Biochemist: The target is a ParB/sulfiredoxin domain-containing protein from Gammaproteobacteria, possibly just one domain of it.

Target sequence: MILEKGVADEVIVLQDFEIQINIADLIDHINNNESQYQVLECTTNQLLGLNRTDGINNEVLGKMNKERSNQPILVTAIDEYEWIIDGNHRLLKRAQLGKELTSYIPINRNQLNPYVSTFSWRL

Starting minibinder, 68 residues: MSEADQVVYNLFDEFWRLRRRYRRGKISAEEYRRRLRRLKRRAEELLGEGPEVSPNARKQLEELANAP

Here is the predicted structure of the unmutated complex.
């Protein structure tokens, strides 16, 4: 499956951890190395309960077509929490459409690490 | 991905998780600074005399070497 990149920032900030993740590059790697990733499914409501890294842009949500909303979301575990690092708008669109199940890709520590950088020490 | 890149990614992962523990109060500032100094020395060694690494790995080494 080919994941489309969002129209928003190419990075996701995890403020509490003082890191950012290059989501654009991670998505490129997933698309070029699909056998290294597992697409799983669970209830949309369970995924709605996970931690999020970005706010909601209603224009993005309203313009999203149904086919785009079928692309899996990306989830990673940091400490004792699970985080949505990509696909927050896809998830919300699926909830609006009444979809019971949503596909997700768990991103493990080794898969995430090449795309992590810091952001807090500038100035 | 090369083995050299993997060494760097593991080192950087150790760093930001160490800093996370420090910011959460799980380790003292003295212990953090001591362990950070070891990580920074390793990053400097890899930047100076280490094998060639990818741009992502090199960026991580530079960030760690300059970490507060």
């Amino acid at each position: 499956m080919i994941l489309e990149k969002g129209v928003a920032d190419e990075v996701i900030v995890l403020q509490d951890f003082e890191i950012q993740i290059n989501i654009a590059d991670l998505i490129d790697h997933i698309n070029n190395n699909e056998s290294q990733y597992q697409v799983l499914e669970c209830t949309t409501n369970q995924l709605l309960g996970l931690n999020r890294t970005d706010g909601i842009n209603n224009e993005v949500l309203g313009k999203m077509n149904k086919e785009r909303s079928n692309q899996p979301i990306l989830v990673t575990a940091i400490d004792e929490y699970e985080w949505i690092i990509d696909g927050n708008h896809r998830l919300l669109k699926r909830a609006q459409l009444g979809k019971e199940l949503t596909s997700y890709i768990p991103i493990n520590r080794n898969q995430l690490n090449p795309y992590v950088s810091t952001f807090s020490w500038r100035l | 991905m090369s083995e050299a890149d993997q060494v760097v990614y593991n080192l950087f992962d150790e760093f930001w998780r160490l800093r996370r523990r420090y910011r959460r109060g799980k380790i003292s500032a003295e212990e953090y600074r001591r362990r950070l100094r070891r990580l920074k020395r390793r990053a400097e060694e890899l930047l100076g005399e280490g094998p060639e690494v990818s741009p992502n790995a090199r960026k991580q080494l530079e960030e760690l070497a300059n970490a507060p």

Where is the site?

Structural biologist: It spans target residues Asp16 to Gln20, Ile78 and Asp79, and much of Arg109 to Leu123, faced by the binder's first and third helices. All structures and binding effects here are predicted, not measured.

Biochemist: The first round makes the replacement Trp16Arg in helix 1, where the binder's tryptophan rests against target Phe17, Ile19, Ile78 and Val116. What happens?

Structural biologist: It is expected to reduce affinity sharply, and no reliable pose emerges. That hydrophobic patch probably suits a broad ring better than a charge.

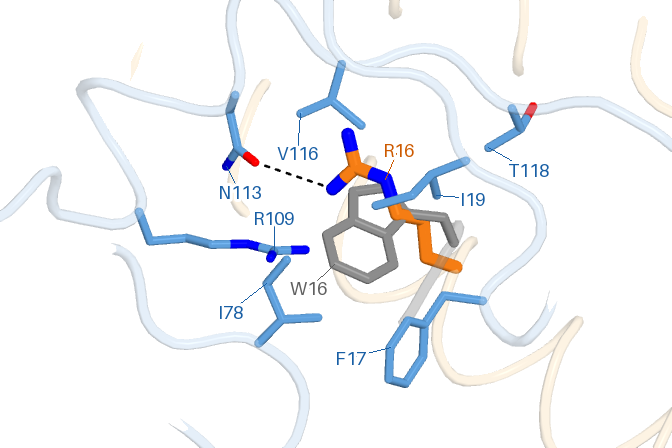
Trp16Arg beside target Phe17, Ile19, Ile78 and Val116, with the old side chain gray, the new orange and target residues blue. Here and below, any dashes link polar atoms that lie close in one sampled model; the text counts only contacts that most of the models share.

Biochemist: And Arg23Tyr, at an arginine that forms a salt bridge with target Glu18?

Structural biologist: Affinity is expected to fall. Tyrosine touches target Glu18 and Arg122 without that bridge, and binder Asp13 and Trp16 lose some packing, so the ring may shift the helix.

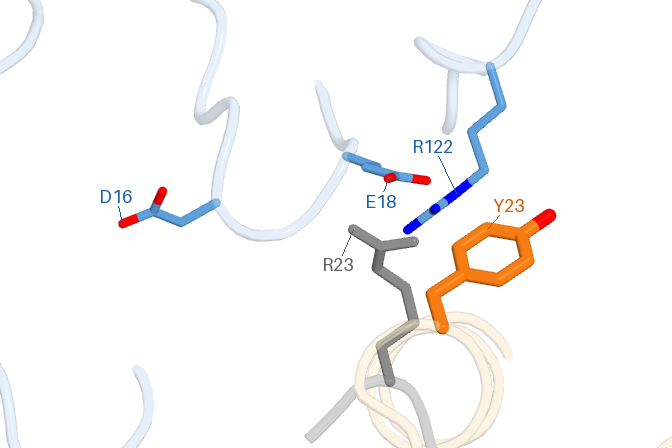
Arg23Tyr with target Asp16, Glu18 and Arg122.

Biochemist: Next come Phe15Trp, Arg20Lys, Arg23Asn and Pro68Val together. Phe15 grazes target Thr118 and Trp121, Arg20 engages target Asp16, Phe17 and Asp79, Arg23 pairs with target Glu18, and Pro68 leans on target Trp121.

Structural biologist: A large reduction in affinity is expected, with no dependable pose. Disturbing two salt bridges could contribute, but no single replacement can be blamed.

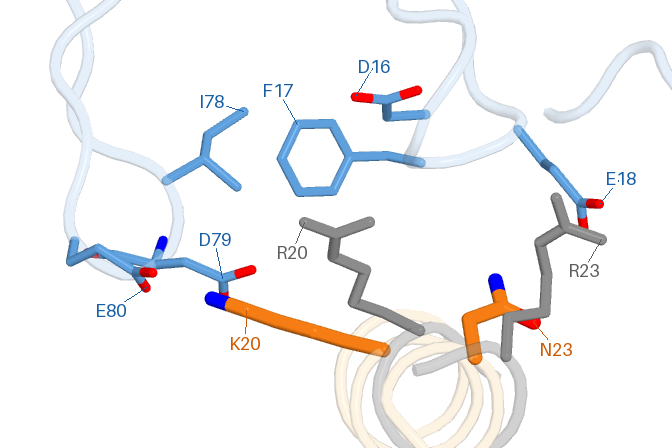
Arg20Lys and Arg23Asn overlaid on the baseline pose, near target Asp16, Phe17, Glu18 and Asp79.

Biochemist: What about Asp13Glu? The aspartate touches target Asn113 and forms a salt bridge with target Arg109.

Structural biologist: This is expected to enhance affinity, and it becomes the baseline. Glutamate keeps the bridge and adds a hydrogen bond to target Asn113, probably thanks to its longer reach.

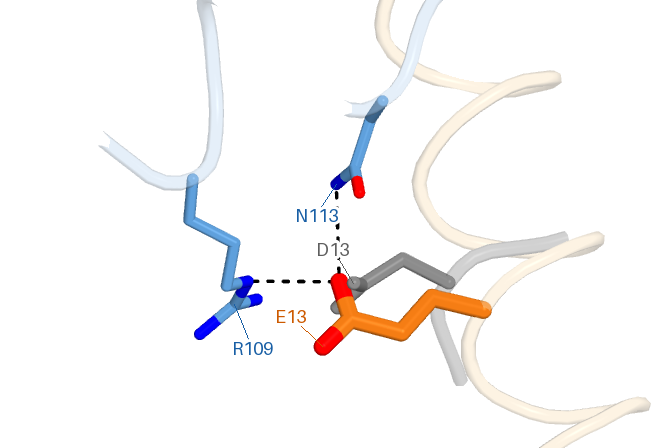
Asp13Glu with target Arg109 and Asn113.

Biochemist: In helix 3, Glu63 lies against target Ser117 and Thr118, hydrogen-bonding to the threonine's backbone and side chain. How does Glu63Lys fare?

Structural biologist: Expected affinity drops steeply, and the binder finds no convincing placement. Lysine cannot accept hydrogen bonds, which this strand may require.

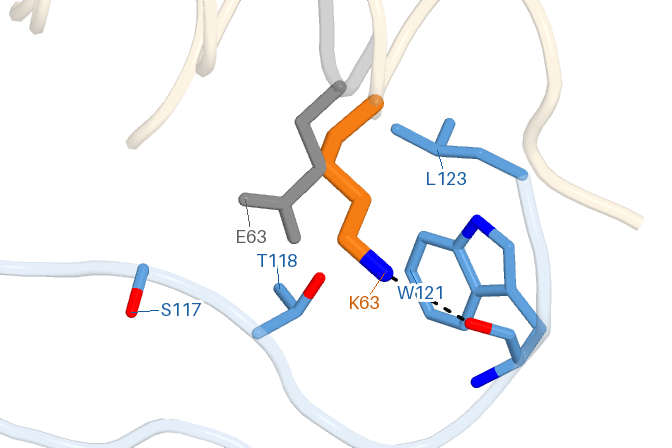
Glu63Lys with target Ser117, Thr118, Trp121 and Leu123.

Biochemist: And Glu63Gln, at that same partner of target Thr118?

Structural biologist: Affinity is expected to stay about level, so the baseline stands. Glutamine still bonds to the target's Thr118 backbone and adds a main-chain hydrogen bond with target Trp121. The negative charge appears dispensable.

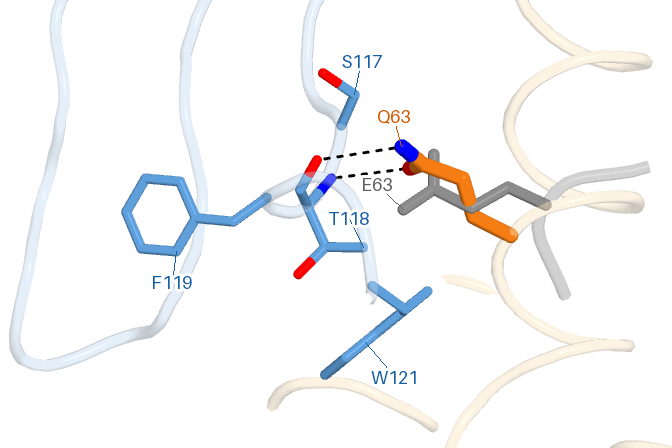
Glu63Gln with target Ser117, Thr118 and Trp121.

Biochemist: Now Glu13Thr, Phe15Tyr, Arg20Lys and Glu63Phe. Glu13 and Arg20 form salt bridges with target Arg109 and Asp79 respectively, while Phe15 and Glu63 contact target Thr118.

Structural biologist: The set is expected to reduce affinity greatly and yields no trustworthy pose. Several polar contacts are at stake together, so the cause is unresolved.

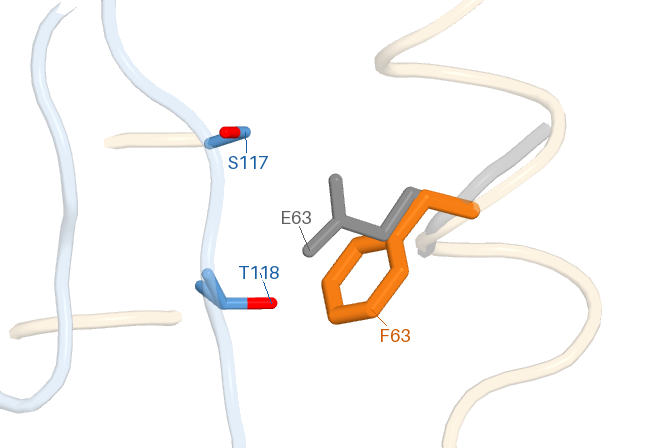
Glu63Phe overlaid on the baseline pose, by target Ser117 and Thr118.

Biochemist: What of Tyr9Phe, Arg41Glu, Asn56Val and Glu63Ala? Tyr9 sits against target Asn113 and Pro114, Arg41 in helix 2 has no lasting partner, and Asn56 and Glu63 hydrogen-bond to the backbone of target Pro114 and Thr118 respectively.

Structural biologist: Reduced affinity is expected. Phe9 retains target Pro114, but Val56 and Ala63 only brush the target. Their lost hydrogen bonds are a plausible cause, though this round cannot separate the effects.

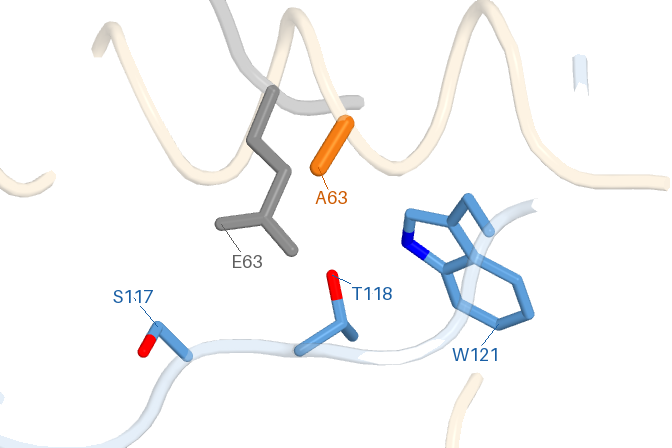
Glu63Ala with target Ser117, Thr118 and Trp121.

Biochemist: Then Met1Asp, Arg17Glu, Arg20Met and Glu63Arg. Met1 skims target Asn110 and Pro114, both arginines pair with target Asp79, and Glu63 bonds to target Thr118.

Structural biologist: Together they are expected to reduce affinity severely, leaving the pose uncertain. Swapping both partners of target Asp79 for an acid and a neutral residue may hurt, as may a positive charge at binder position 63.

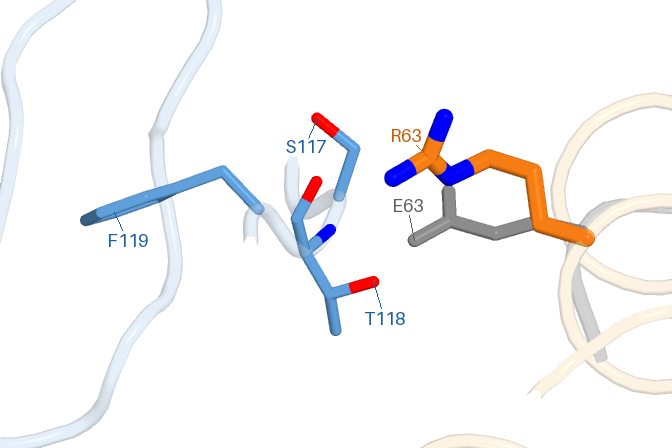
Glu63Arg overlaid on the baseline pose, by target Ser117, Thr118 and Phe119.

Biochemist: How about Tyr9Phe, Arg23Lys, Glu62Met and Glu63Gln? Tyr9 meets target Asn113 and Pro114, Arg23 pairs with target Glu18, Glu62 has no regular contact, and Glu63 bonds to target Thr118.

Structural biologist: The combination is expected to enhance affinity, and all four enter the baseline. Phe9 keeps both contacts, while Lys23 only grazes target Glu18. Gln63 bonds to target Thr118 and Trp121 and lies against target Leu123, which Met62 brushes. Since Glu63Gln alone was neutral, the gain presumably involves the others, but none is isolated.

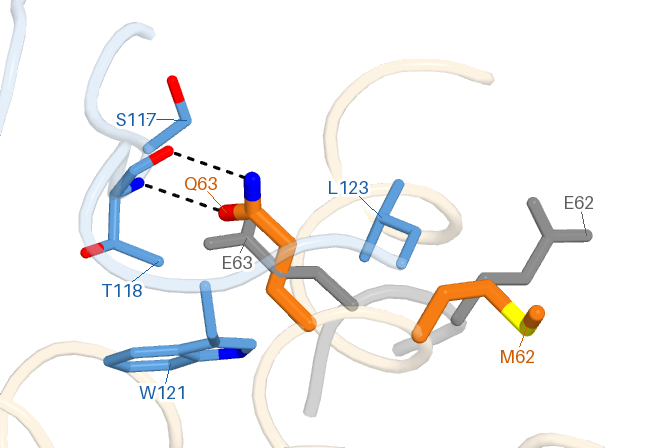
Glu63Gln and Glu62Met with target Thr118, Trp121 and Leu123.

Biochemist: Gln6 in helix 1 makes only slight contact with target Asn110. What does Gln6Glu do?

Structural biologist: It is expected to leave affinity essentially unchanged and is not kept. Glutamate has no persistent partner, suggesting the original contact contributes little.

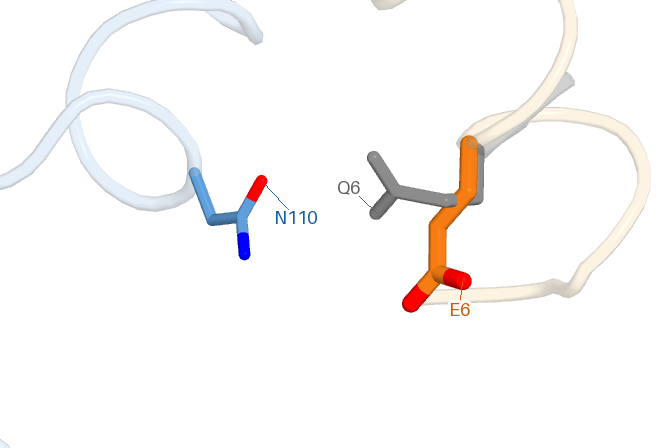
Gln6Glu with target Asn110.

Biochemist: And Phe9Glu, where the ring covers target Asn113 and Pro114?

Structural biologist: Here a steep fall in affinity is expected, without a credible pose. Tyrosine and phenylalanine both offer the proline a flat ring, which a carboxylate probably cannot replace.

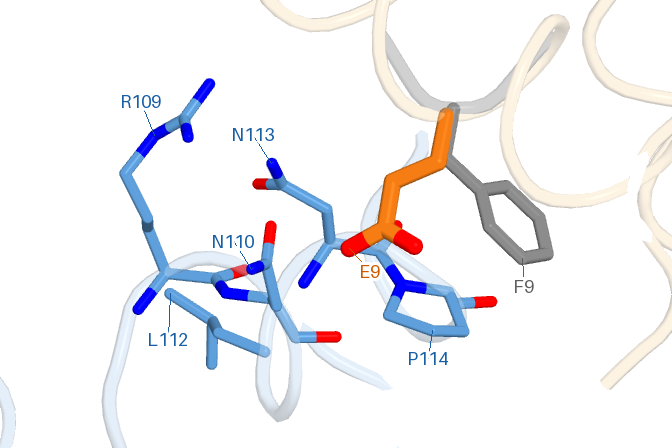
Phe9Glu overlaid on the baseline pose, near target Arg109, Asn113 and Pro114.

Biochemist: Next is Gln63Ala. The glutamine hydrogen-bonds to target Thr118 and Trp121 and touches target Leu123.

Structural biologist: That is expected to reduce affinity substantially. Alanine keeps the main-chain bond with target Trp121 but loses the one to Thr118, and binder Phe12 slips off target Ser117 and Thr118. A side-chain hydrogen bond here likely anchors the binder to the strand.

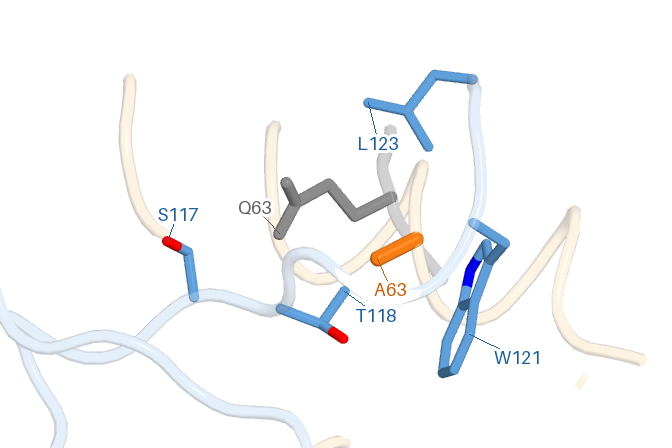
Gln63Ala with target Thr118, Trp121 and Leu123.

Biochemist: Phe12 in helix 1 lies across target Val116, Ser117 and Thr118. What follows from Phe12Gln?

Structural biologist: Affinity is expected to drop heavily, and no pose is well supported. A flexible amide probably covers this strand less well than a phenyl ring.

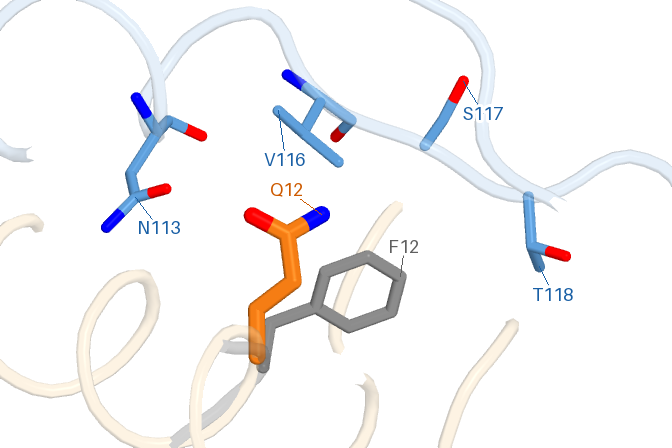
Phe12Gln overlaid on the baseline pose, by target Val116, Ser117 and Thr118.

Biochemist: What about Gln6Tyr, again at the light contact with target Asn110?

Structural biologist: Enhanced affinity is expected, making this the baseline. Tyrosine only skims target Asn110 and Pro114, but binder Met1 now settles against that proline. The benefit may be indirect, and the contacts explain it only partly.

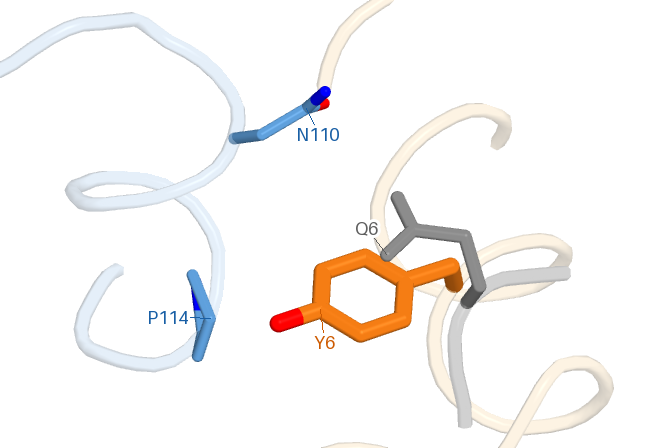
Gln6Tyr with target Asn110 and Pro114.

Biochemist: Now Tyr6Phe, Glu13Ala, Phe15Met and Lys59Arg. Tyr6 brushes target Asn110 and Pro114, Glu13 bonds to target Arg109 and Asn113, Phe15 rests on target Trp121, and Lys59 grazes target Gln20 and Ser117.

Structural biologist: They are expected to reduce affinity drastically, with no reliable placement. Removing the Glu13 carboxylate is one suspect among four simultaneous replacements.

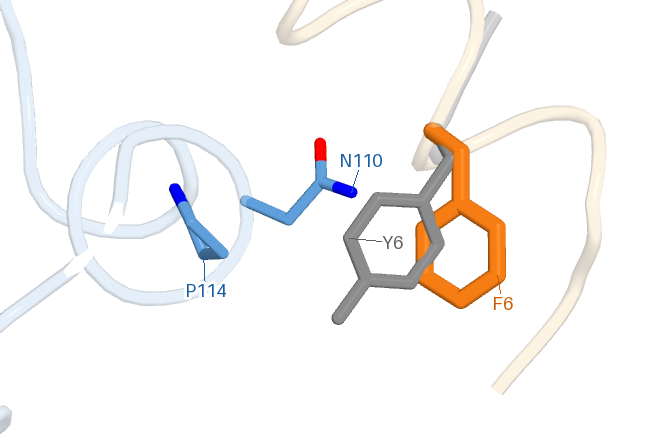
Tyr6Phe overlaid on the baseline pose, by target Asn110 and Pro114.

Biochemist: And Phe12Trp, at the ring spanning target Val116, Ser117 and Thr118?

Structural biologist: A large loss of affinity is expected. Tryptophan touches the same residues, but contacts shift elsewhere, with binder Arg17 losing its salt bridge to target Asp79. The bigger ring may displace helix 1, although the contacts hardly account for so large a drop.

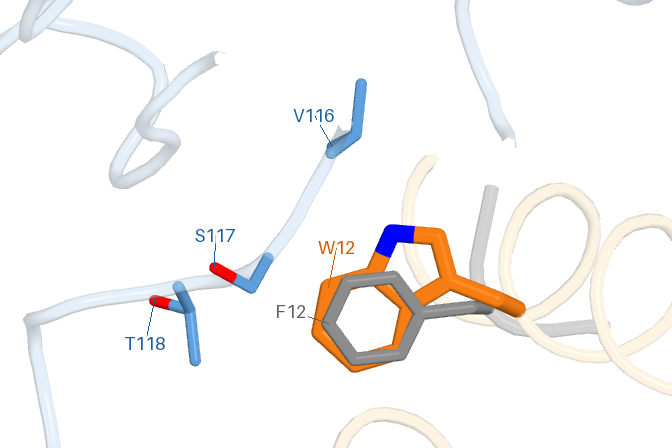
Phe12Trp with target Val116, Ser117 and Thr118.

Biochemist: Which design is best overall?

Structural biologist: The one carrying Gln6Tyr, Tyr9Phe, Asp13Glu, Arg23Lys, Glu62Met and Glu63Gln. It is expected to enhance affinity greatly over the start, and its interface is predicted with confidence.

Final sequence: MSEADYVVFNLFEEFWRLRRRYKRGKISAEEYRRRLRRLKRRAEELLGEGPEVSPNARKQLMQLANAP

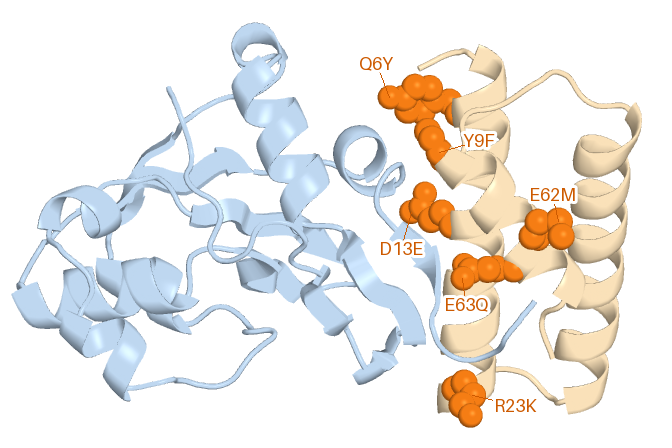
The final complex, with the target pale blue, the binder pale orange and side chains that differ from the start as orange spheres.

Biochemist: So what does this target want from a binder?

Structural biologist: The predictions favor an aromatic face on helix 1: a ring at position 9 over target Pro114, phenylalanine specifically at 12 against target Val116 to Thr118, and tryptophan at 16 on target Phe17, Ile19 and Ile78. Tyrosine helps at the edge, at position 6.

They also favor glutamate at 13 for target Arg109 and Asn113, and glutamine or glutamate at 63 for target Thr118. Binder Arg17, Arg19 and Arg20 pair with target Asp79 or Glu18, and binder Asn56 and Gln60 bond to the target's backbone, though none was tested alone.

They disfavor glutamate at 9, glutamine or tryptophan at 12, arginine at 16, tyrosine at 23, and lysine or alanine at 63.